Changing a nanobody against urease

The target is urease from Pseudomonadota, possibly a single domain of it: MLELRPTCEQCNKALPPASTEAMICSFECTYCRDCVERLQNVCPNCGGGFTPRPVRPAHAWRPGVSLEGHPATGKVTYNPVDLVAHARFVALLDGRPPEQR

The starting nanobody, numbered sequentially rather than by an antibody scheme: EVQLVESGGGLVQAGGSLRLSCAASGFTVSSNMMGWYRQAPGKQRVVVASIFLGISFPYPDSVKGRFTISRDNAKNTVYLQMNSLKPEDTAVYYCAKRKGLTYNADHWGQGTQVTVSS

A model of the two together, with the target as the first chain:
Amino acid sequence: MLELRPTCEQCNKALPPASTEAMICSFECTYCRDCVERLQNVCPNCGGGFTPRPVRPAHAWRPGVSLEGHPATGKVTYNPVDLVAHARFVALLDGRPPEQR
Amino acid sequence: EVQLVESGGGLVQAGGSLRLSCAASGFTVSSNMMGWYRQAPGKQRVVVASIFLGISFPYPDSVKGRFTISRDNAKNTVYLQMNSLKPEDTAVYYCAKRKGLTYNADHWGQGTQVTVSS
């Protein structure tokens, strides 16, 4: 199940469940839009791209399938990126879009 | 079980050299971002060298030109060659399996003390 993390892993910006600023990679590393732009859409963990995090509804439109039934995690993940090493890794991707990496 | 065992630390005079070794088990060094970090007394642990895909990543200015990271894939071992050592290089040195390209690590060694006397 998608884990809704409370903050950007780079800058600790709050990313509550309703936030439209949260971006995730395929392994659920979570960053805000500004940090994803700074990372040039290259996840520092997997090398993949980011997509907007889906918003989990507060209202249970189906019984038990909502934030109340499946709350966000309170666990803060803070993984500041080695931006110099990351820039080198981005260069190795030679401009490839995520689907060609 | 992932293990990282550092060796090669010790006392050396300024201007001298040391080679640190990090023997890894439970994972493959060549498939991971590996790093050497150091922690001087009262200071934060900082990265001084990193290697991934056979490419060493840029060194901080404080050690550039003096420190060289390398690896031996057959021995699953990472090395840090430290030349022209200075008293300010005195620290505990740690080998780490880095968490991707972040400053955090999934696993740390126990550390090896390097002391550079003037």

All structures and binding outcomes here are computer predictions, not measurements.

Problem: The binder's Leu101, in CDR3, nestles among target Pro44, Ala85, His86 and Phe89, with backbone hydrogen bonds to Pro44 and Asp82. What does p.Leu101Asp do?

Solution: The mutant scores far below the start, which remains the working design. It has no reliable placement, probably because a charge is costly to bury in this largely nonpolar pocket.

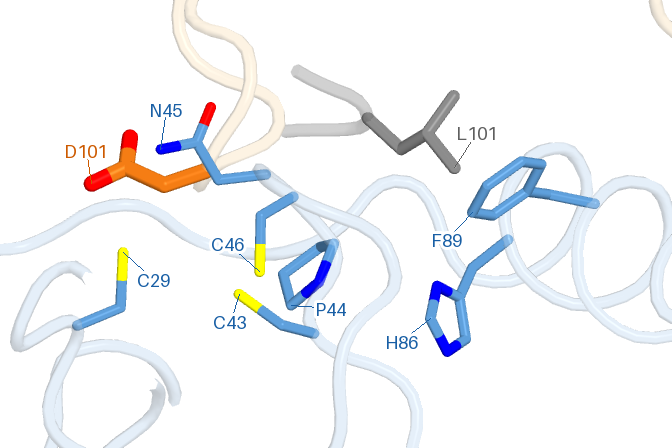
The p.Leu101Asp mutant on the earlier pose, with the old side chain gray, the new orange, and target residues including Pro44, His86 and Phe89 blue. Dashes in these pictures mark polar contacts in a single prediction; the text counts only contacts that most of the models share.

Problem: Binder Tyr103 lies along target Pro80, Val81 and Asp82, its backbone hydrogen-bonded to that of Pro80. How does p.Tyr103Lys fare?

Solution: It scores below the working design. Lysine keeps the backbone bond and touches Val81 and Asp82 but no longer rests against Pro80, suggesting that a ring covers this loop better.

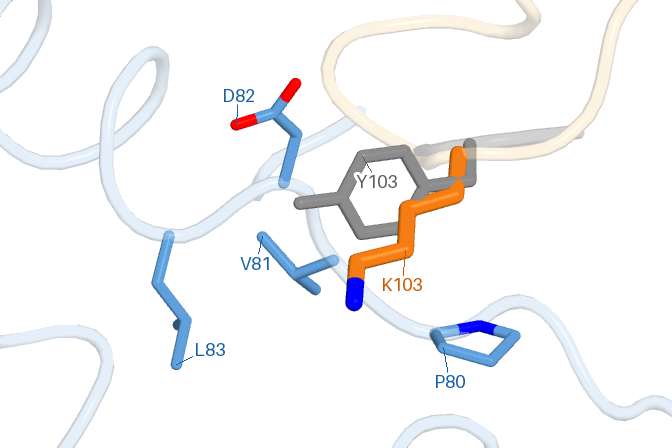
Change p.Tyr103Lys beside target Pro80, Val81 and Asp82.

Problem: In the binder's CDR2, Ile55 grazes target Arg88, while Phe57 meets Ala85 and Arg88. What comes of p.Ile55Trp with p.Phe57Tyr?

Solution: The pair scores above the working design and is carried forward. Trp55 lies against target Arg88, and Tyr57 touches Ala85 and hydrogen-bonds to Asp82, though binder Tyr103 loses its packing with target Pro80. The broader ring or the added hydroxyl may help; this mutant cannot separate them.

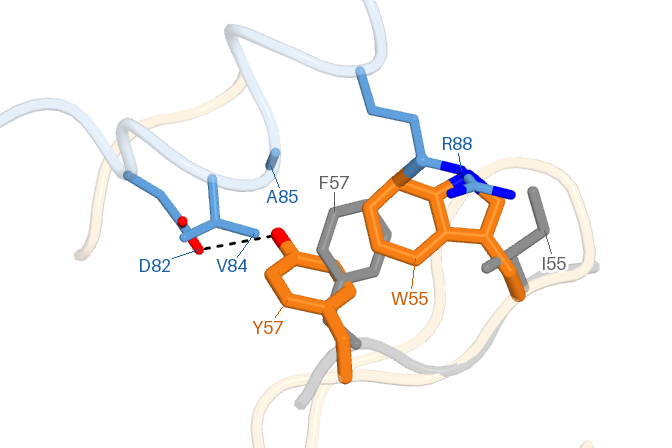
Changes p.Ile55Trp and p.Phe57Tyr near target Asp82, Ala85 and Arg88, with the old binder on the new pose.

Problem: Binder Tyr103 now contacts target Val81 and Asp82 and retains its backbone bond to Pro80. What happens with p.Tyr103His?

Solution: This mutant scores far below the working design and cannot be placed with confidence. A smaller, more polar ring seems a poor substitute on this loop.

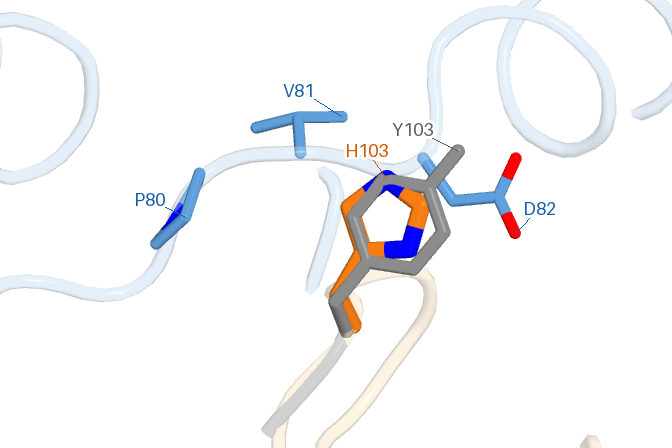
Change p.Tyr103His with target Pro80, Val81 and Asp82.

Problem: With binder Tyr103 making those same contacts, how does p.Tyr103Lys fare alongside the new CDR2?

Solution: Here it scores far below the working design, without a dependable pose. The CDR2 changes apparently do not make up for losing tyrosine.

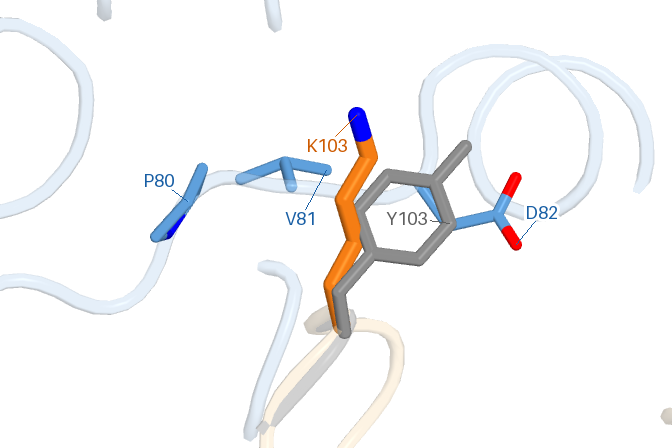
Change p.Tyr103Lys near target Pro80, Val81 and Asp82.

Problem: Lys99, in the binder's CDR3, leans against target Asn79. What is the effect of p.Lys99Arg?

Solution: Arginine scores below the working design. It hydrogen-bonds to Asn79, and binder Tyr103 regains its packing with target Pro80, so the contacts do not explain the drop.

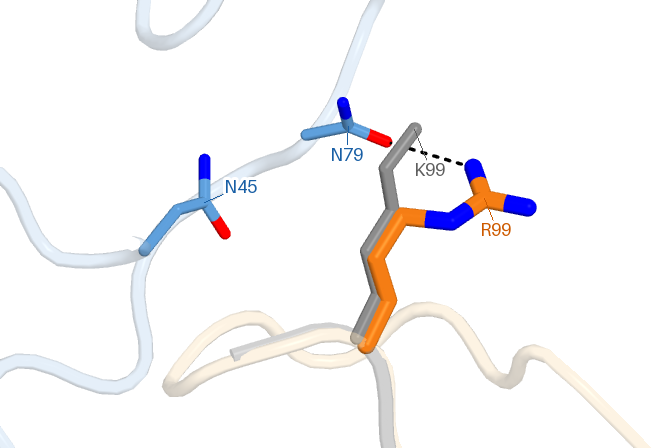
Change p.Lys99Arg beside target Asn45 and Asn79.

Problem: The binder's Phe52, in CDR2, only brushes target Ala85. What follows from p.Phe52Val?

Solution: The result scores far below the working design, with an uncertain placement. So light a contact hardly accounts for this; the ring may support the binder's own loops.

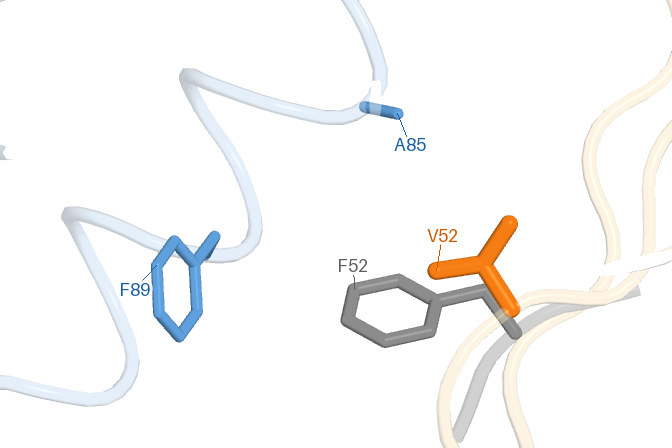
Change p.Phe52Val with target Ala85 and Phe89.

Problem: Next door, binder Leu53 makes glancing contact with target Leu92. How does p.Leu53Trp compare?

Solution: It scores far below the working design, and no convincing complex emerges. Tryptophan may be too bulky beside the target helix.

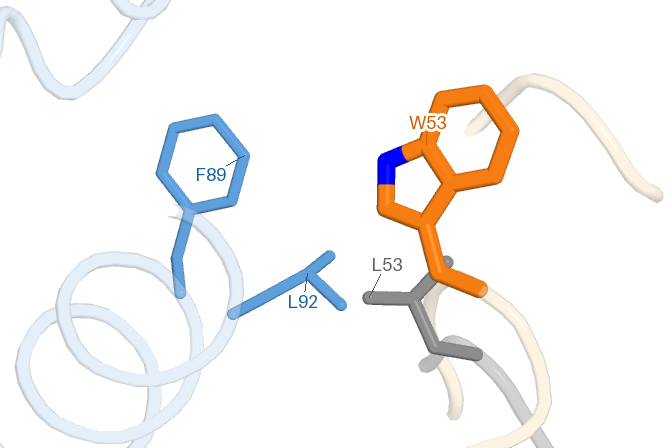
Change p.Leu53Trp near target Phe89 and Leu92.

Problem: Binder Tyr57 touches target Ala85 and hydrogen-bonds to Asp82, while binder Asn104, in CDR3, hydrogen-bonds to target Asn79 and the Tyr78 backbone. What about p.Tyr57Met with p.Asn104Val?

Solution: Together they score below the working design. Met57 meets target Val84, Ala85 and Arg88, and Val104 touches Asn79. Binder Pro58 gains contact with target Val84, and binder Leu101 loses Ala85. The hydrogen bonds lost at either changed position could be responsible.

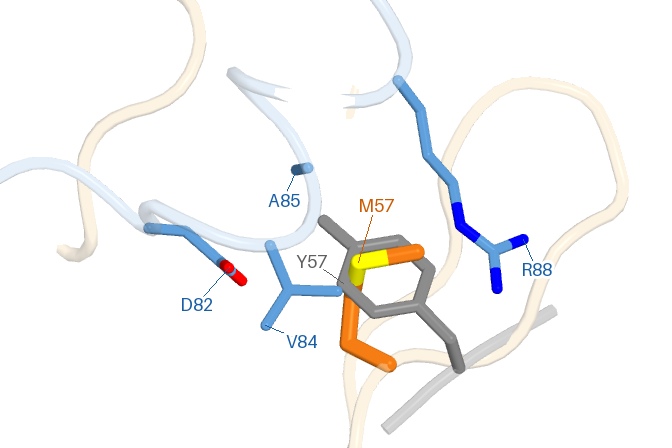
Change p.Tyr57Met among target Asp82, Val84, Ala85 and Arg88.

Problem: Binder Gly100 skims target Pro44 and Asn45, and binder Leu101 occupies the pocket between Pro44 and the helix. What do p.Gly100Met and p.Leu101Phe do together?

Solution: The mutant scores far below the working design and finds no clear pose. Either larger side chain might crowd the site, or the loop may need glycine's flexibility.

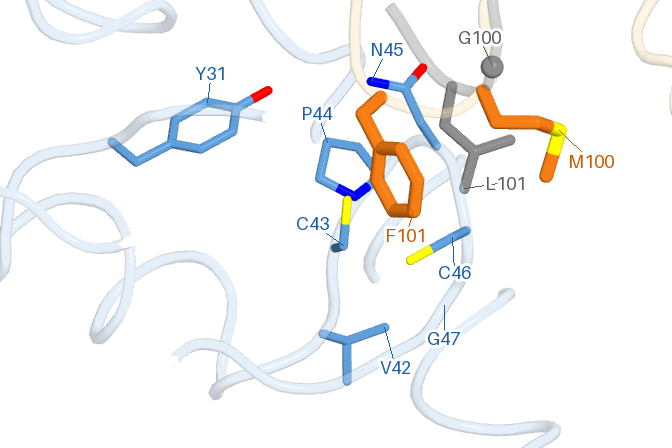
Changes p.Gly100Met and p.Leu101Phe on the earlier pose, near target Cys43, Pro44 and Asn45.

Problem: The binder's Met33, in CDR1, contacts target Asp82 and Ala85, and its Trp55 rests on target Arg88. How do p.Met33Asn and p.Trp55Ile fare?

Solution: This combination scores below the working design. Asn33 has no lasting target contact, and Ile55 touches target Leu92 in place of Arg88. Lost packing at either position is a plausible cause.

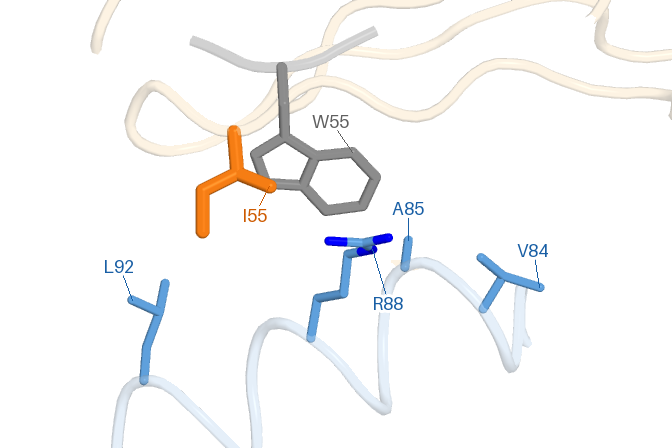
Change p.Trp55Ile with target Ala85, Arg88 and Leu92.

Problem: With binder Trp55 still against target Arg88, what does p.Trp55Val do alone?

Solution: Valine scores below the working design. It makes no consistent target contact, probably being too short to reach Arg88.

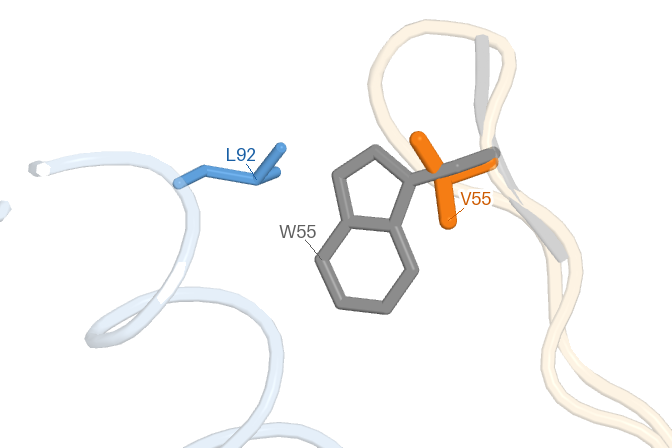
Change p.Trp55Val near target Leu92, with the old binder on the new pose.

Problem: Binder Leu101 sits among target Pro44, Ala85, His86 and Phe89. What comes of p.Leu101Ile?

Solution: The isomer scores far below the working design and lacks a trustworthy placement. Branching next to the backbone may fit the pocket badly or disturb the backbone bonds to target Pro44 and Asp82.

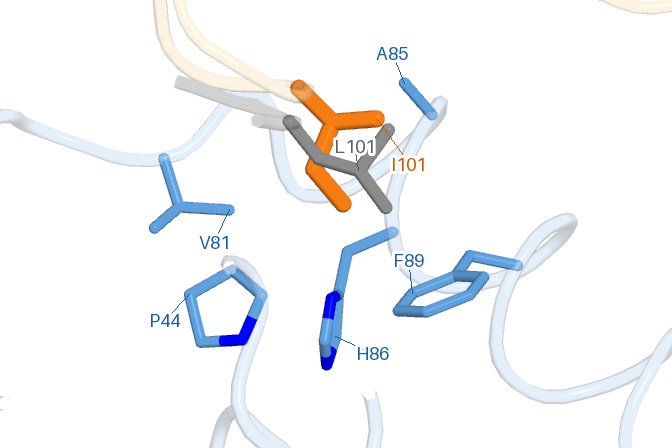
Change p.Leu101Ile among target Pro44, Ala85, His86 and Phe89.

Problem: Starting again from binder Leu101 in that pocket, what comes of p.Leu101Met?

Solution: Scoring above the working design, this mutant takes its place. Methionine keeps leucine's contacts and backbone bonds. Binder Tyr59 gains a hydrogen bond to target Asp82 and binder Thr102 meets target Pro44, while binder Met33 leaves target Ala85. A flexible, unbranched, nonpolar chain may let the interface settle more closely.

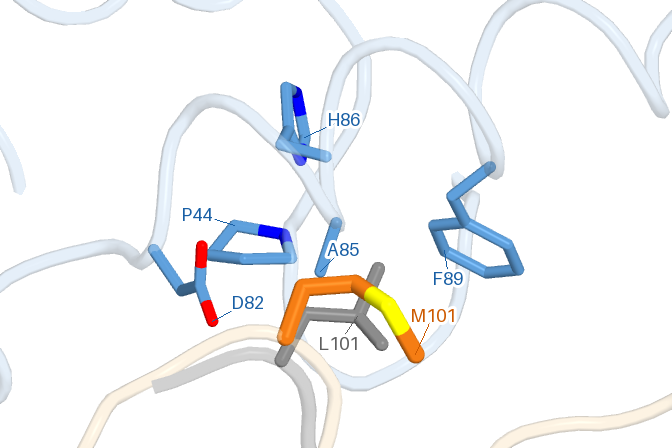
Change p.Leu101Met among target Pro44, Ala85, His86 and Phe89.

Problem: Tyr59, in the binder's CDR2, both touches and hydrogen-bonds to target Asp82. How does p.Tyr59Arg fare?

Solution: It scores far below the working design, leaving the pose unresolved. Although arginine complements aspartate, binder Arg98 already pairs with Asp82, and another positive charge may be unwelcome.

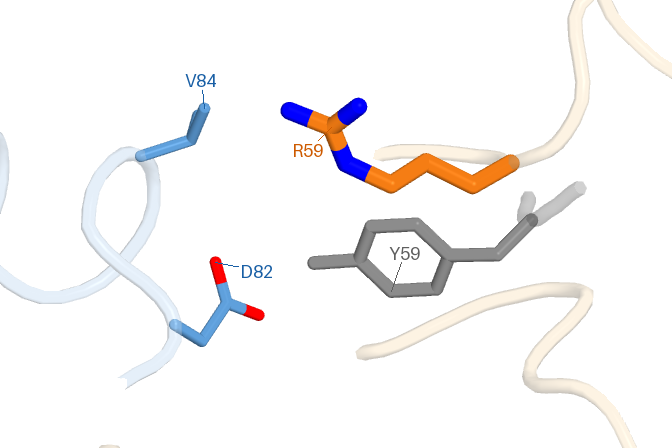
Change p.Tyr59Arg beside target Asp82 and Val84.

Problem: Binder Leu53 just reaches target Leu92, and binder Tyr103 covers target Pro80, Val81 and Asp82. What happens with p.Leu53Ile and p.Tyr103Val?

Solution: The pair scores far below the working design, with no reliable complex. Losing tyrosine would fit the other results at 103, but the change at 53 may contribute.

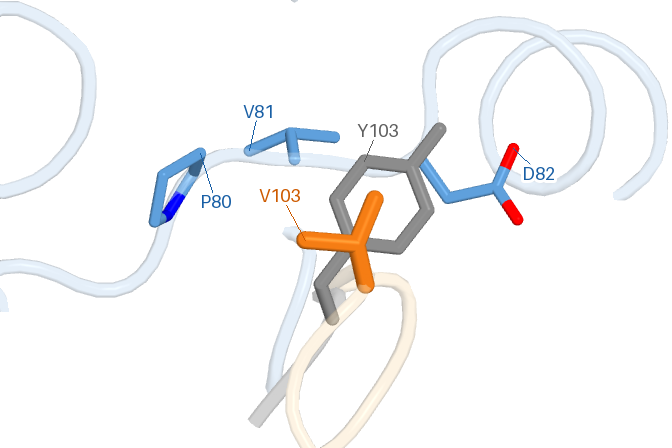
Change p.Tyr103Val with target Pro80, Val81 and Asp82.

Problem: The binder's Pro58, in CDR2, has no persistent target contact at this stage. What does p.Pro58Ile do?

Solution: The mutant scores above the working design and is kept. Ile58 makes no lasting contact either, but binder Trp55 now also reaches target Ala85. The effect seems indirect, perhaps because removing proline lets CDR2 adjust.

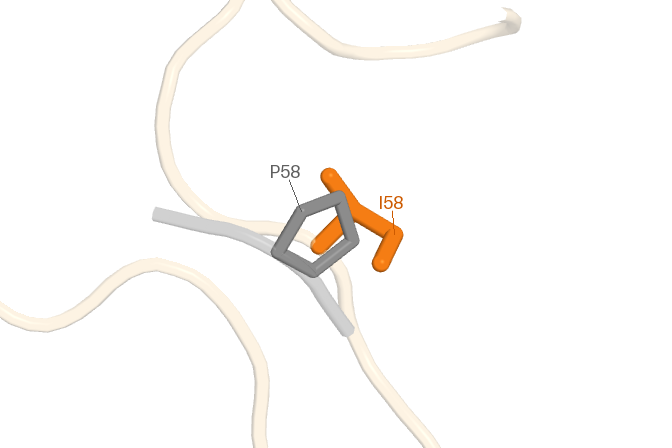
Change p.Pro58Ile, with no target residue near enough to draw.

Problem: Binder Trp55 lies across target Ala85 and Arg88, and binder Arg98, in CDR3, forms a salt bridge with target Asp82. What follows from p.Trp55Gln with p.Arg98His?

Solution: These score far below the working design and give no credible pose. Glutamine lacks the broad ring, and histidine is shorter than arginine and mostly uncharged, so either could be the cause.

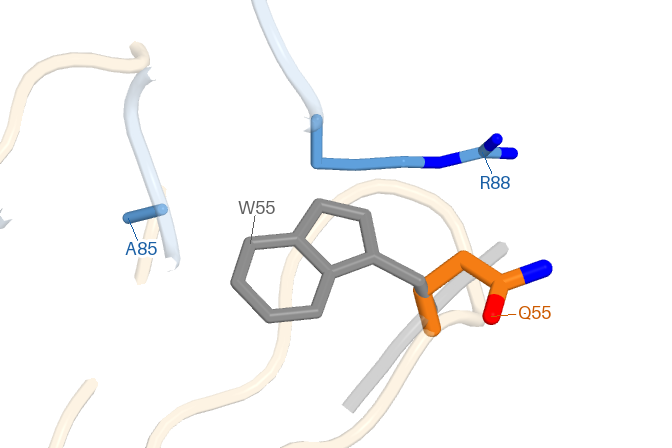
Change p.Trp55Gln on the earlier pose, beside target Ala85 and Arg88.

Problem: With binder Trp55 spanning target Ala85 and Arg88, how does p.Trp55Ile fare alone?

Solution: It scores far below the working design. Ile55 touches Arg88 but not Ala85, while binder Tyr57 picks up both. That apparently cannot replace tryptophan's broad face on the helix.

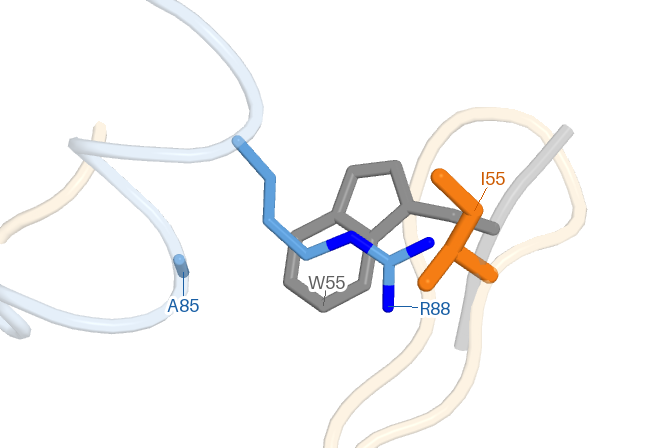
Change p.Trp55Ile beside target Ala85 and Arg88.

The best design carries p.Ile55Trp, p.Phe57Tyr, p.Pro58Ile and p.Leu101Met. It scores far above the start and has a confidently predicted interface.

Its sequence: EVQLVESGGGLVQAGGSLRLSCAASGFTVSSNMMGWYRQAPGKQRVVVASIFLGWSYIYPDSVKGRFTISRDNAKNTVYLQMNSLKPEDTAVYYCAKRKGMTYNADHWGQGTQVTVSS

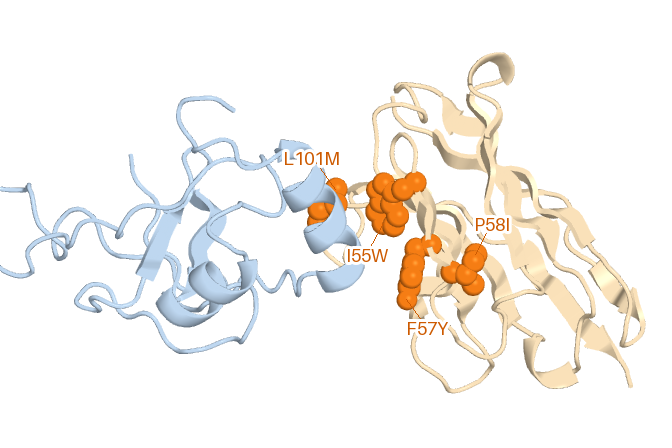
The whole final complex, with the target pale blue, the binder pale orange and side chains that differ from the start as orange spheres.

The predictions favor a CDR3 that hydrogen-bonds backbone to backbone with target Pro44, Pro80 and Asp82. At binder position 101 they prefer methionine, then leucine, in the pocket of target Pro44, Ala85, His86 and Phe89, and at 103 a tyrosine over target Pro80 to Asp82. Around these, the best model keeps binder Thr102 against target Pro44 and Asn79, and binder Asn104 hydrogen-bonded to target Tyr78 and Asn79. Target Asp82 takes a salt bridge from binder Arg98 and a hydrogen bond from binder Tyr59.

In CDR2, the predictions favor tryptophan at 55 across target Ala85 and Arg88, and isoleucine over proline at 58. Binder Tyr57 ends up against target Val84, though its own contribution is never isolated. They disfavor aspartate or isoleucine at binder position 101, smaller side chains at 55, replacing Tyr59 or Tyr103, and arginine at 99. Even lightly contacting positions call for care: shrinking binder Phe52 or enlarging Leu53 is predicted to be very costly.